The target is a bacterial plasmid stabilization protein.

Target sequence: MTVQFHPDAELEFKKAIEYYEQQERGLGIKFSGEVKRVLERIRINPTAWTSISKNLRRSLTNRFPYGILYHYSEANNIIYVVAVMHLHKEPKYWRDRME

Starting nanobody, numbered sequentially along the chain: QVQLQESGGGLVAAGGSLRLSCAASGNISSINAMGWYRQAPGKERELVASIIIADLTDYADSVKGRFTISRDNAKNTVYLAMASLKPEDTAVYYCAANKRIIFGNPYSLSSSDYYWGQGTQVTVSS

Predicted starting complex, target first:
């Protein structure tokens, strides 16, 4: 199963990695590793998490205040990552990414 | 805008090893993933290994434990170390660079988000 990122989600991911690496050497690597593990769980069972709106789902990292917001296209067998979101962001700030 | 030059292919006996290299040049600042895909006669091009931001890796199940992808950022070069080669590994191996973060096979291999090398033949004799 393929995982693709919206360009803004890519930027969020890269900026979060930079942020954590600046806080402590190696922390950005641990964060990226957690995100990869979340994505692997989603690839195994993309419908395991409850929909939050319009075929959108959110899976949380364990040790970081981040969620992976994704859309599962069953027809194309693709996971679209819409956001790598800090959990204290404004609700639905990502909605323009769905268009 | 991005040019990829592969090297290191060839003929090797089963159980042997090869190391592929892919040097990237041009506007590489927009690249978020580099990796290797292969295509055997009569088959679709498939992911072998990819290295993504923060050195995250993605491997096809068929090569896990035998192949290792690595990167030398100073040379803008990605390597595929292939060990314990099998006849079924025989294929043309293509280097790819991708502007997007992708895990797994791309939805479309003809996407404008991908840059492709010319390919290098790997032949594993039994």

None of these binders has been made or tested, and all structures and binding effects are computed predictions.

Step 1. Predicted engagement of the target by the D58W/I101R variant wanes sharply against the starting design, which remains the running best. The model cannot place the variant reliably. In the starting binder, Asp58 of CDR2 forms a salt bridge with target Arg43, while Ile101 of CDR3 rests against target Phe5 and Glu10 and hydrogen-bonds to Glu10 through its backbone. Tryptophan removes the charge pairing, and arginine puts a charge beside an aromatic ring. Either could be responsible.

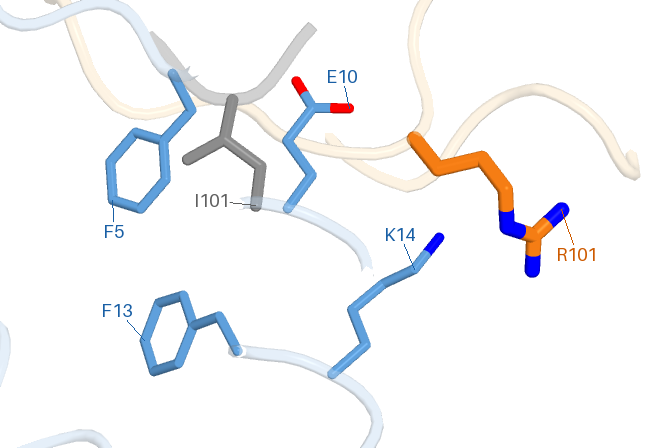
I101R laid onto the earlier design's pose near target Phe5, Glu10, Phe13 and Lys14, with the old side chain gray, the new one orange and target residues blue. Throughout, dashed lines are the polar contacts of just the one model drawn; only those that persist from model to model count as bonds in the text.

Step 2. D58V/I101V: predicted binding deteriorates greatly versus the running best, and no dependable complex emerges. Valine keeps binder position 101 hydrophobic but is a carbon shorter, which may loosen its fit against target Phe5. The salt bridge to target Arg43 is also removed, so the milder substitution cannot be judged alone.

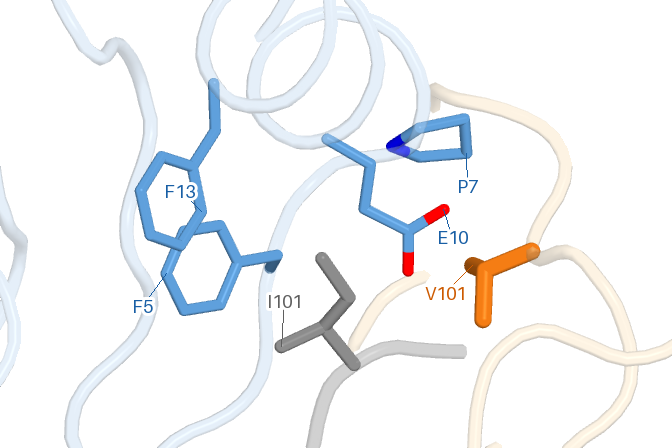
I101V laid onto the earlier design's pose near target Phe5, Pro7, Glu10 and Phe13.

Step 3. The I101W/Y107F variant, set against the running best, is predicted to be a far weaker binder, with an uncertain placement. Binder Tyr107, in CDR3, lies against target Asn76 and Ile78 and hydrogen-bonds to Asn76. Phenylalanine keeps the ring but lacks the hydroxyl. Meanwhile, tryptophan may be too large for the space Ile101 fills beside target Phe5.

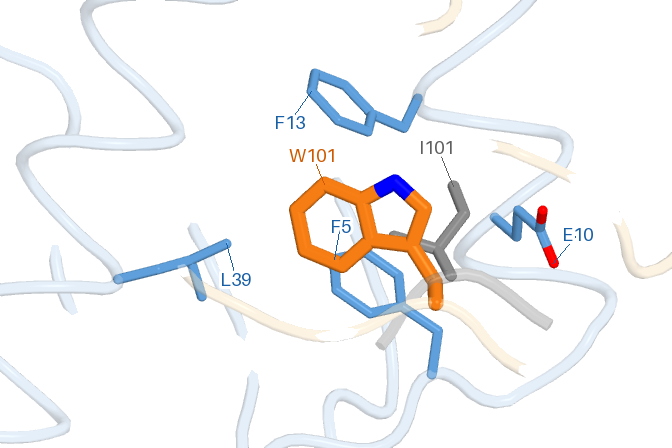
I101W with target Phe5, Glu10, Phe13 and Leu39.

Step 4. T57L/Y107N likely favors complex formation in the model, and this variant becomes the running best. Binder Leu57 keeps the hydrogen bond that threonine made to target Lys36, as a backbone bond can survive a change of side chain. Binder Asn107 still meets target Ile78 but gives up tyrosine's contacts with Asn76, and binder Arg100 loses its contact with target Pro7. These contacts do not explain the gain, though they show that position 107 can do without an aromatic ring.

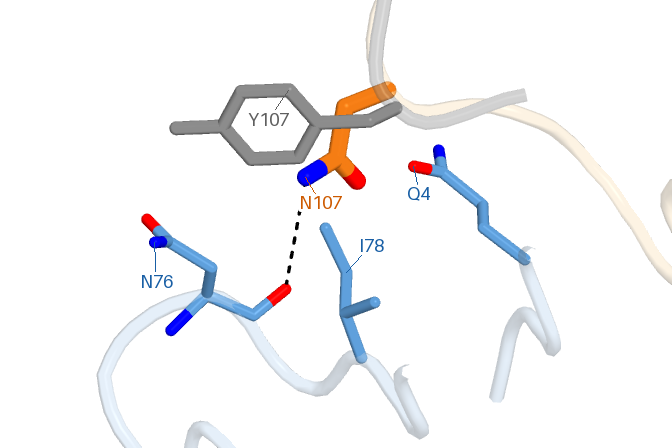
Y107N with target Gln4, Asn76 and Ile78.

Step 5. According to the structural model, L57I/R100K decreases binding to the target, so neither substitution is kept. Binder Ile57 preserves the backbone bond to target Lys36. Arg100 in CDR3 forms a salt bridge with target Glu10, whereas Lys100 only grazes Glu10 and Pro7. Lysine has the same charge, but may lack the reach and broad hydrogen-bonding tip needed here. Elsewhere, binder Ile53 gains contact with target Ile17, and binder Asp58 is no longer close to the like-charged target Glu40, but these shifts evidently do not compensate.

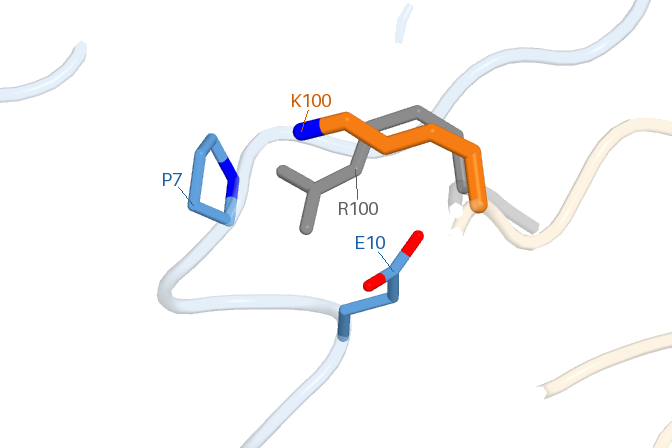
R100K with target Pro7 and Glu10.

Step 6. Predicted engagement of the target by the R100K/I101W variant falls steeply, leaving no trustworthy arrangement and the running best unchanged. Both substituted binder residues normally hold target Glu10, one by charge and the other by its backbone and close contact. Lys100 was compatible with a defined complex in step 5, so suspicion falls more on the bulky tryptophan.

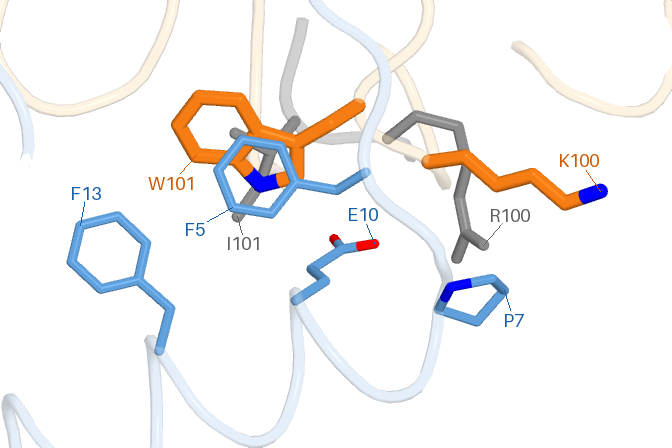
R100K/I101W with target Phe5, Pro7, Glu10 and Phe13.

Step 7. L56M/I101S/F103Y: computed binding drops far below the running best, and the model finds no reliable fit. Binder Leu56, in CDR2, sits against the target's helical Phe13, Ser32 and Lys36. Binder Phe103, in CDR3, pairs backbone to backbone with target Val3 on a strand and nestles against Val3, Phe5 and Leu39. The hydroxyls introduced at 101 and 103 plausibly suit this oily surface poorly, while methionine changes the shape at 56.

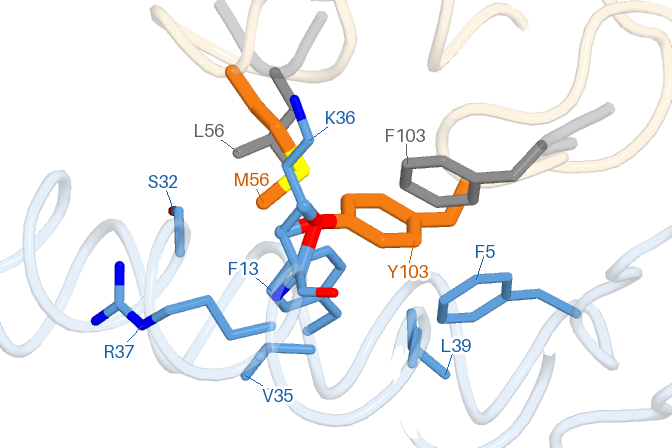
L56M/F103Y with target Phe5, Phe13, Ser32, Lys36 and Leu39.

Step 8. Set against the running best, the L57I/D58P variant is expected to bind much more weakly, and its position on the target is unresolved. Proline removes binder Asp58's possible repulsion with target Glu40, but also its salt bridge with Arg43. It constrains the backbone right beside position 57's bond to target Lys36 as well. Since Ile57 kept that bond in step 5, proline is the likelier cause.

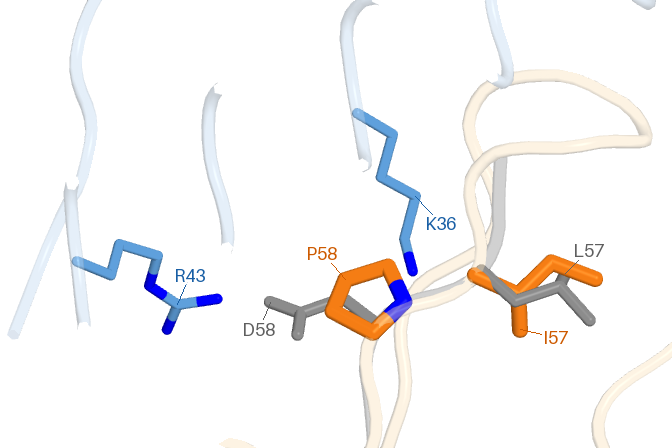
L57I/D58P laid onto the earlier design's pose near target Lys36 and Arg43.

Step 9. L56N/I102H/F103L likely disfavors complex formation strongly, with no convincing pose computed. Binder Ile102 only skims target Thr2, Val3 and Gln4, so it has little contact to lose. The other substitutions look more costly: asparagine brings a polar amide next to target Phe13, and leucine replaces the broad ring lying against target Val3, Phe5 and Leu39. The running best stands.

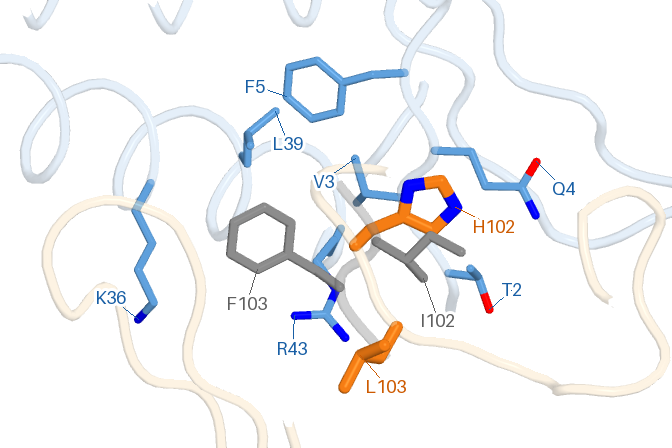
I102H/F103L laid onto the earlier design's pose near target Thr2, Val3, Gln4, Phe5 and Leu39.

Step 10. According to the structural model, L57I/P106K greatly decreases binding, and the pair is dropped. A complex is still modelled, with binder Ile57 maintaining the backbone bond to target Lys36. Binder Pro106 only brushes target Thr2, and Lys106 makes no consistent contact. So small a contact change does not account for the loss. Proline may help hold CDR3 in shape, although its role is not isolated.

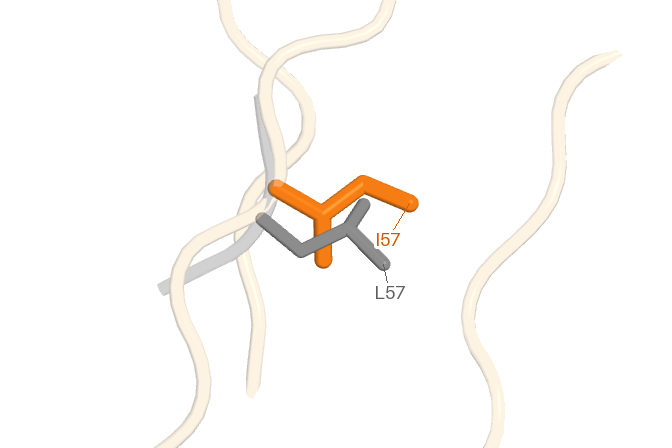
L57I, with no target residue close enough to be drawn.

Step 11. Predicted engagement of the target by the D58Y/K99H/I101V variant wanes markedly, and no reliable binding mode remains. Binder Lys99, in CDR3, has only marginal contact with target Glu10, though its charge may complement that acid. As in step 2, the variant also forfeits the salt bridge to target Arg43 and shortens the side chain against target Phe5. None of the substitutions is retained.

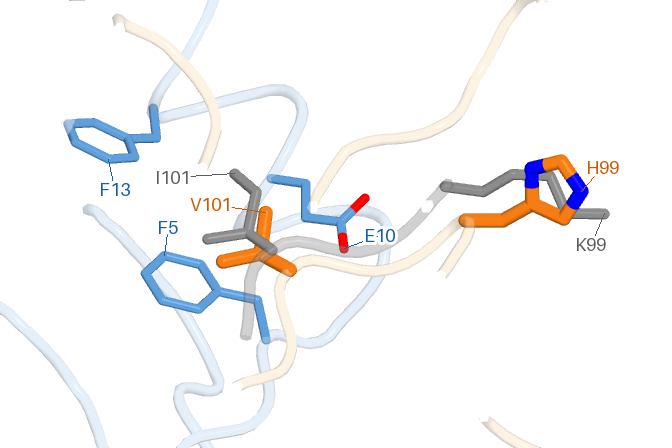
K99H/I101V with target Phe5, Glu10 and Phe13.

Step 12. N32V/I53L/D55F: predicted binding improves over the running best, and all three substitutions are carried forward alongside T57L/Y107N. Binder Asp55, in CDR2, has no stable contact, whereas Phe55 settles against target Ile17, Ile29 and Ser32. Covering this largely hydrophobic helical patch is a plausible source of the gain, though no variant tests it alone. In CDR1, binder Val32 gives up asparagine's hydrogen bond to target Lys14, and in CDR2, Leu53 stays against Lys14 but leaves Phe13. CDR3 adjusts too: Ile101 reaches target Phe13, Asn105 pairs with the backbone of target Met1, and Asn107 meets target Thr2.

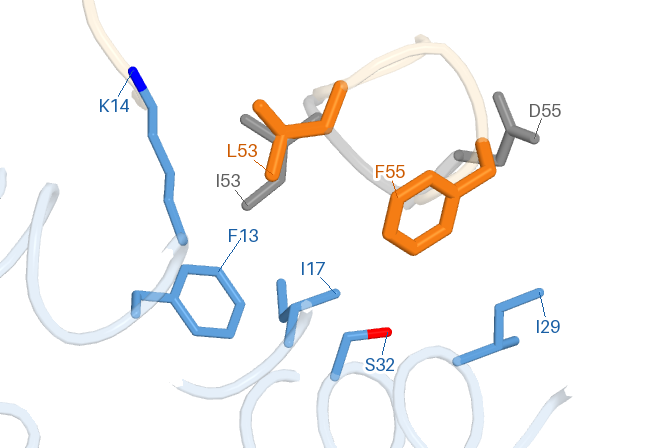
I53L/D55F with target Phe13, Lys14, Ile17, Ile29 and Ser32.

Step 13. The F103Y/G104A variant, set against the new running best, is modelled as a far weaker binder and cannot be positioned with confidence. Tyrosine adds a hydroxyl where binder Phe103 fits among target Val3, Phe5, Lys36 and Leu39. Binder Gly104 makes only glancing contact with target Met1 and Arg43, but may permit a backbone turn that alanine resists. Both substitutions are set aside.

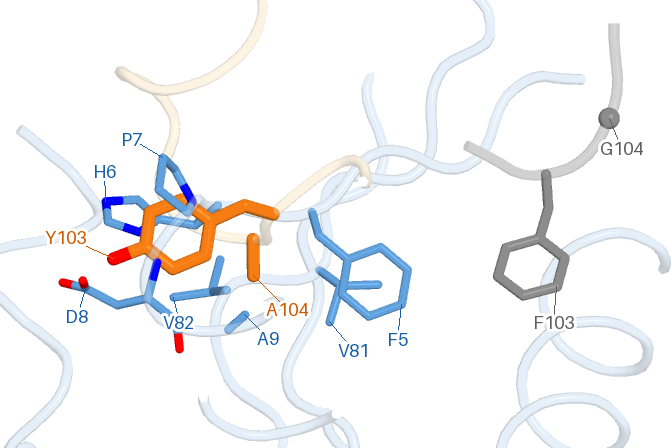
F103Y/G104A laid onto the earlier design's pose near target Phe5, His6, Pro7, Val81 and Val82.

Step 14. F55D/F103V likely disfavors complex formation by a wide margin, and the model settles on no dependable pose. Restoring aspartate removes the binder's ring from target Ile17 and Ile29. Earlier designs formed a defined complex with Asp55, however, which points toward Val103 as the greater problem. It is probably too short to span target Val3, Phe5 and Leu39. The running best keeps both phenylalanines.

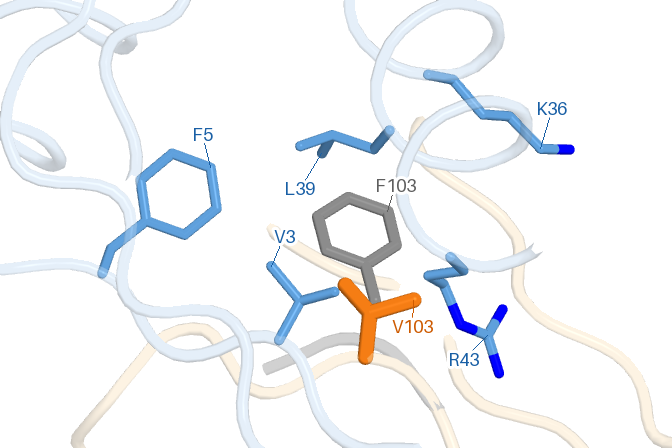
F103V with target Val3, Phe5, Lys36, Leu39 and Arg43.

Step 15. According to the structural model, L56I/I102L/L109I decreases binding to the target, so the running best holds. Binder Ile56 keeps target Phe13 and Ser32 but loses Lys36, perhaps because it branches closer to the backbone. In CDR3, Leu102 gains contact with target Gln4, and Ile109 meets target Asn76 and Ile78 just as leucine did. Binder Leu53 gains target Phe13, while binder Asn107 trades a hydrogen bond to the backbone of target Asn76 for one to Thr2. With these offsetting shifts, the contacts give no clear cause.

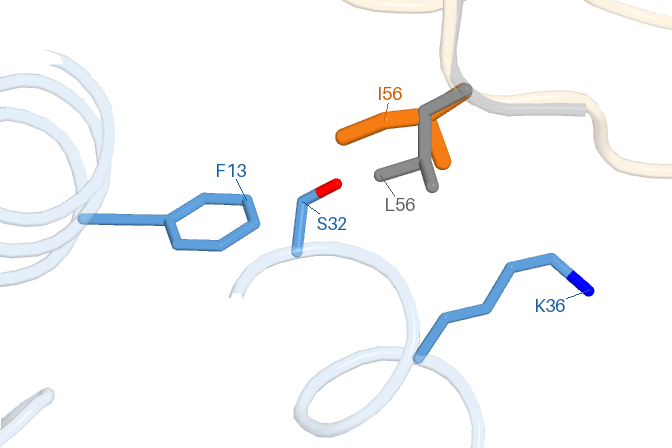
L56I with target Phe13, Ser32 and Lys36.

Step 16. Predicted engagement of the target by the F55N/R100H/G104A variant declines heavily, with no credible placement, and it is not adopted. Asparagine cannot cover target Ile17 and Ile29 as binder Phe55 does. Histidine is shorter than binder Arg100 and mostly neutral, a poor replacement for its salt bridge with target Glu10 and its contact with Pro7. Ala104 may again strain the loop.

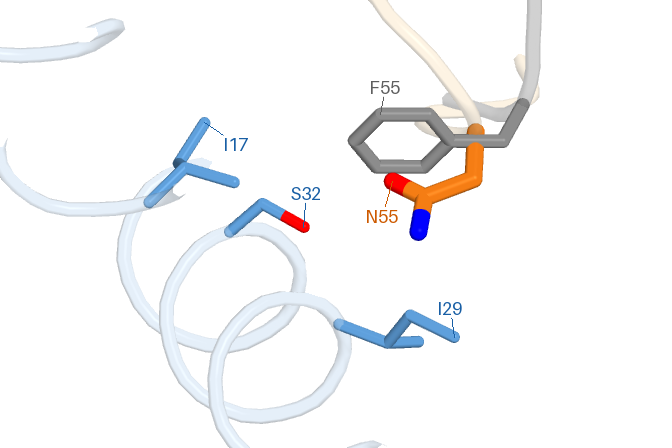
F55N with target Ile17, Ile29 and Ser32.

Step 17. L56Y/N105I: computed binding deteriorates severely versus the running best, and the complex is poorly defined. Tyrosine may crowd the space binder Leu56 occupies between target Phe13, Ser32 and Lys36. Binder Asn105 uses its backbone to hydrogen-bond with target Met1 and Thr2. Isoleucine could make such bonds in principle, but its branching may disfavor the required conformation. Neither substitution is kept.

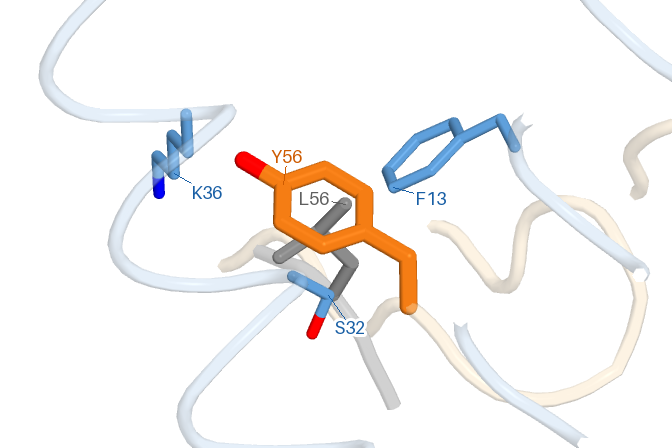
L56Y with target Phe13, Ser32 and Lys36.

Step 18. Set against the running best, the L53G/L57F/F103S variant is predicted to bind far more weakly, with no reliable pose. Glycine removes the binder side chain that leans on target Lys14, and phenylalanine adds bulk where the contact with target Lys36 comes from the backbone. Serine strips away the ring against target Val3, Phe5 and Leu39, a plausible major cost given the other variants at 103.

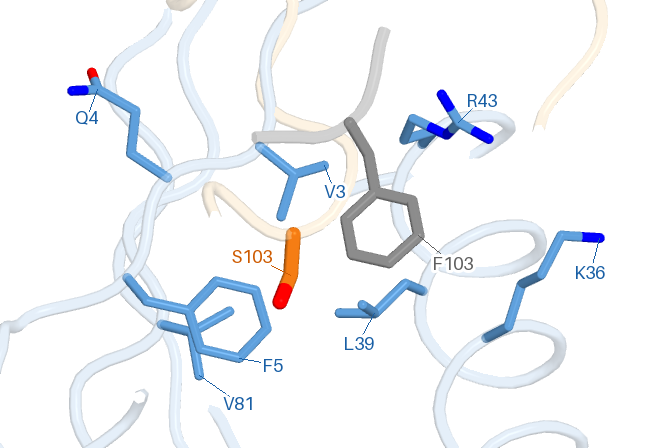
F103S laid onto the earlier design's pose near target Val3, Phe5, Lys36, Leu39 and Arg43.

The best design overall comes from step 12 and carries N32V/I53L/D55F/T57L/Y107N. It is predicted to bind better than the starting nanobody, through a confidently modelled interface.

Final sequence: QVQLQESGGGLVAAGGSLRLSCAASGNISSIVAMGWYRQAPGKERELVASIILAFLLDYADSVKGRFTISRDNAKNTVYLAMASLKPEDTAVYYCAANKRIIFGNPNSLSSSDYYWGQGTQVTVSS

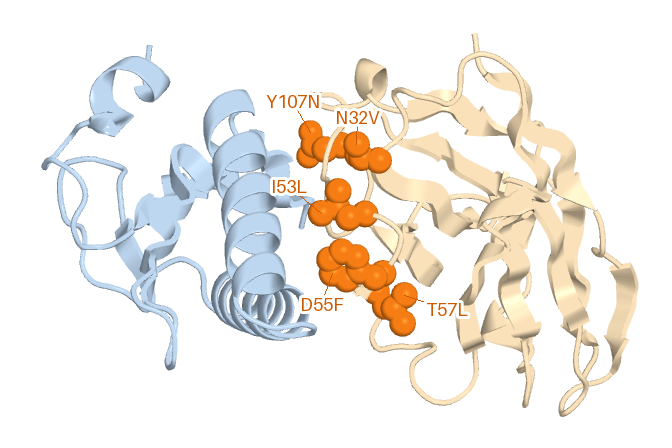
The whole final complex, with the target pale blue, the binder pale orange and side chains that differ from the start as orange spheres.

The predictions favor a binder whose CDR3 follows the target's N-terminal strand while CDR2 covers the adjacent helices. In CDR3, they favor Phe103 against target Val3, Phe5, Lys36 and Leu39, and a medium-sized hydrophobe, Ile101, against target Phe5, Glu10 and Phe13. Binder positions 103 and 105 supply backbone bonds to the target's first residues, with Gly104 and Pro106 possibly shaping the loop. Farther along, the small polar Asn107 and aliphatic Leu109 meet target Asn76 and Ile78.

In CDR2, the predictions favor an aromatic ring at 55 over target Ile17 and Ile29, leucine at 56 beside target Phe13, and leucine at 53 against target Lys14. Binder Leu57 contributes a backbone bond to target Lys36. Charge pairs complete the interface, joining binder Asp58 to target Arg43 and binder Arg100 to target Glu10.

Every substitution was tried in combination, so individual preferences remain inferences. With that caveat, the predictions argue against breaking either salt bridge, changing the size, shape or polarity of binder residues 56, 101 and 103, or replacing the loop's glycine and proline.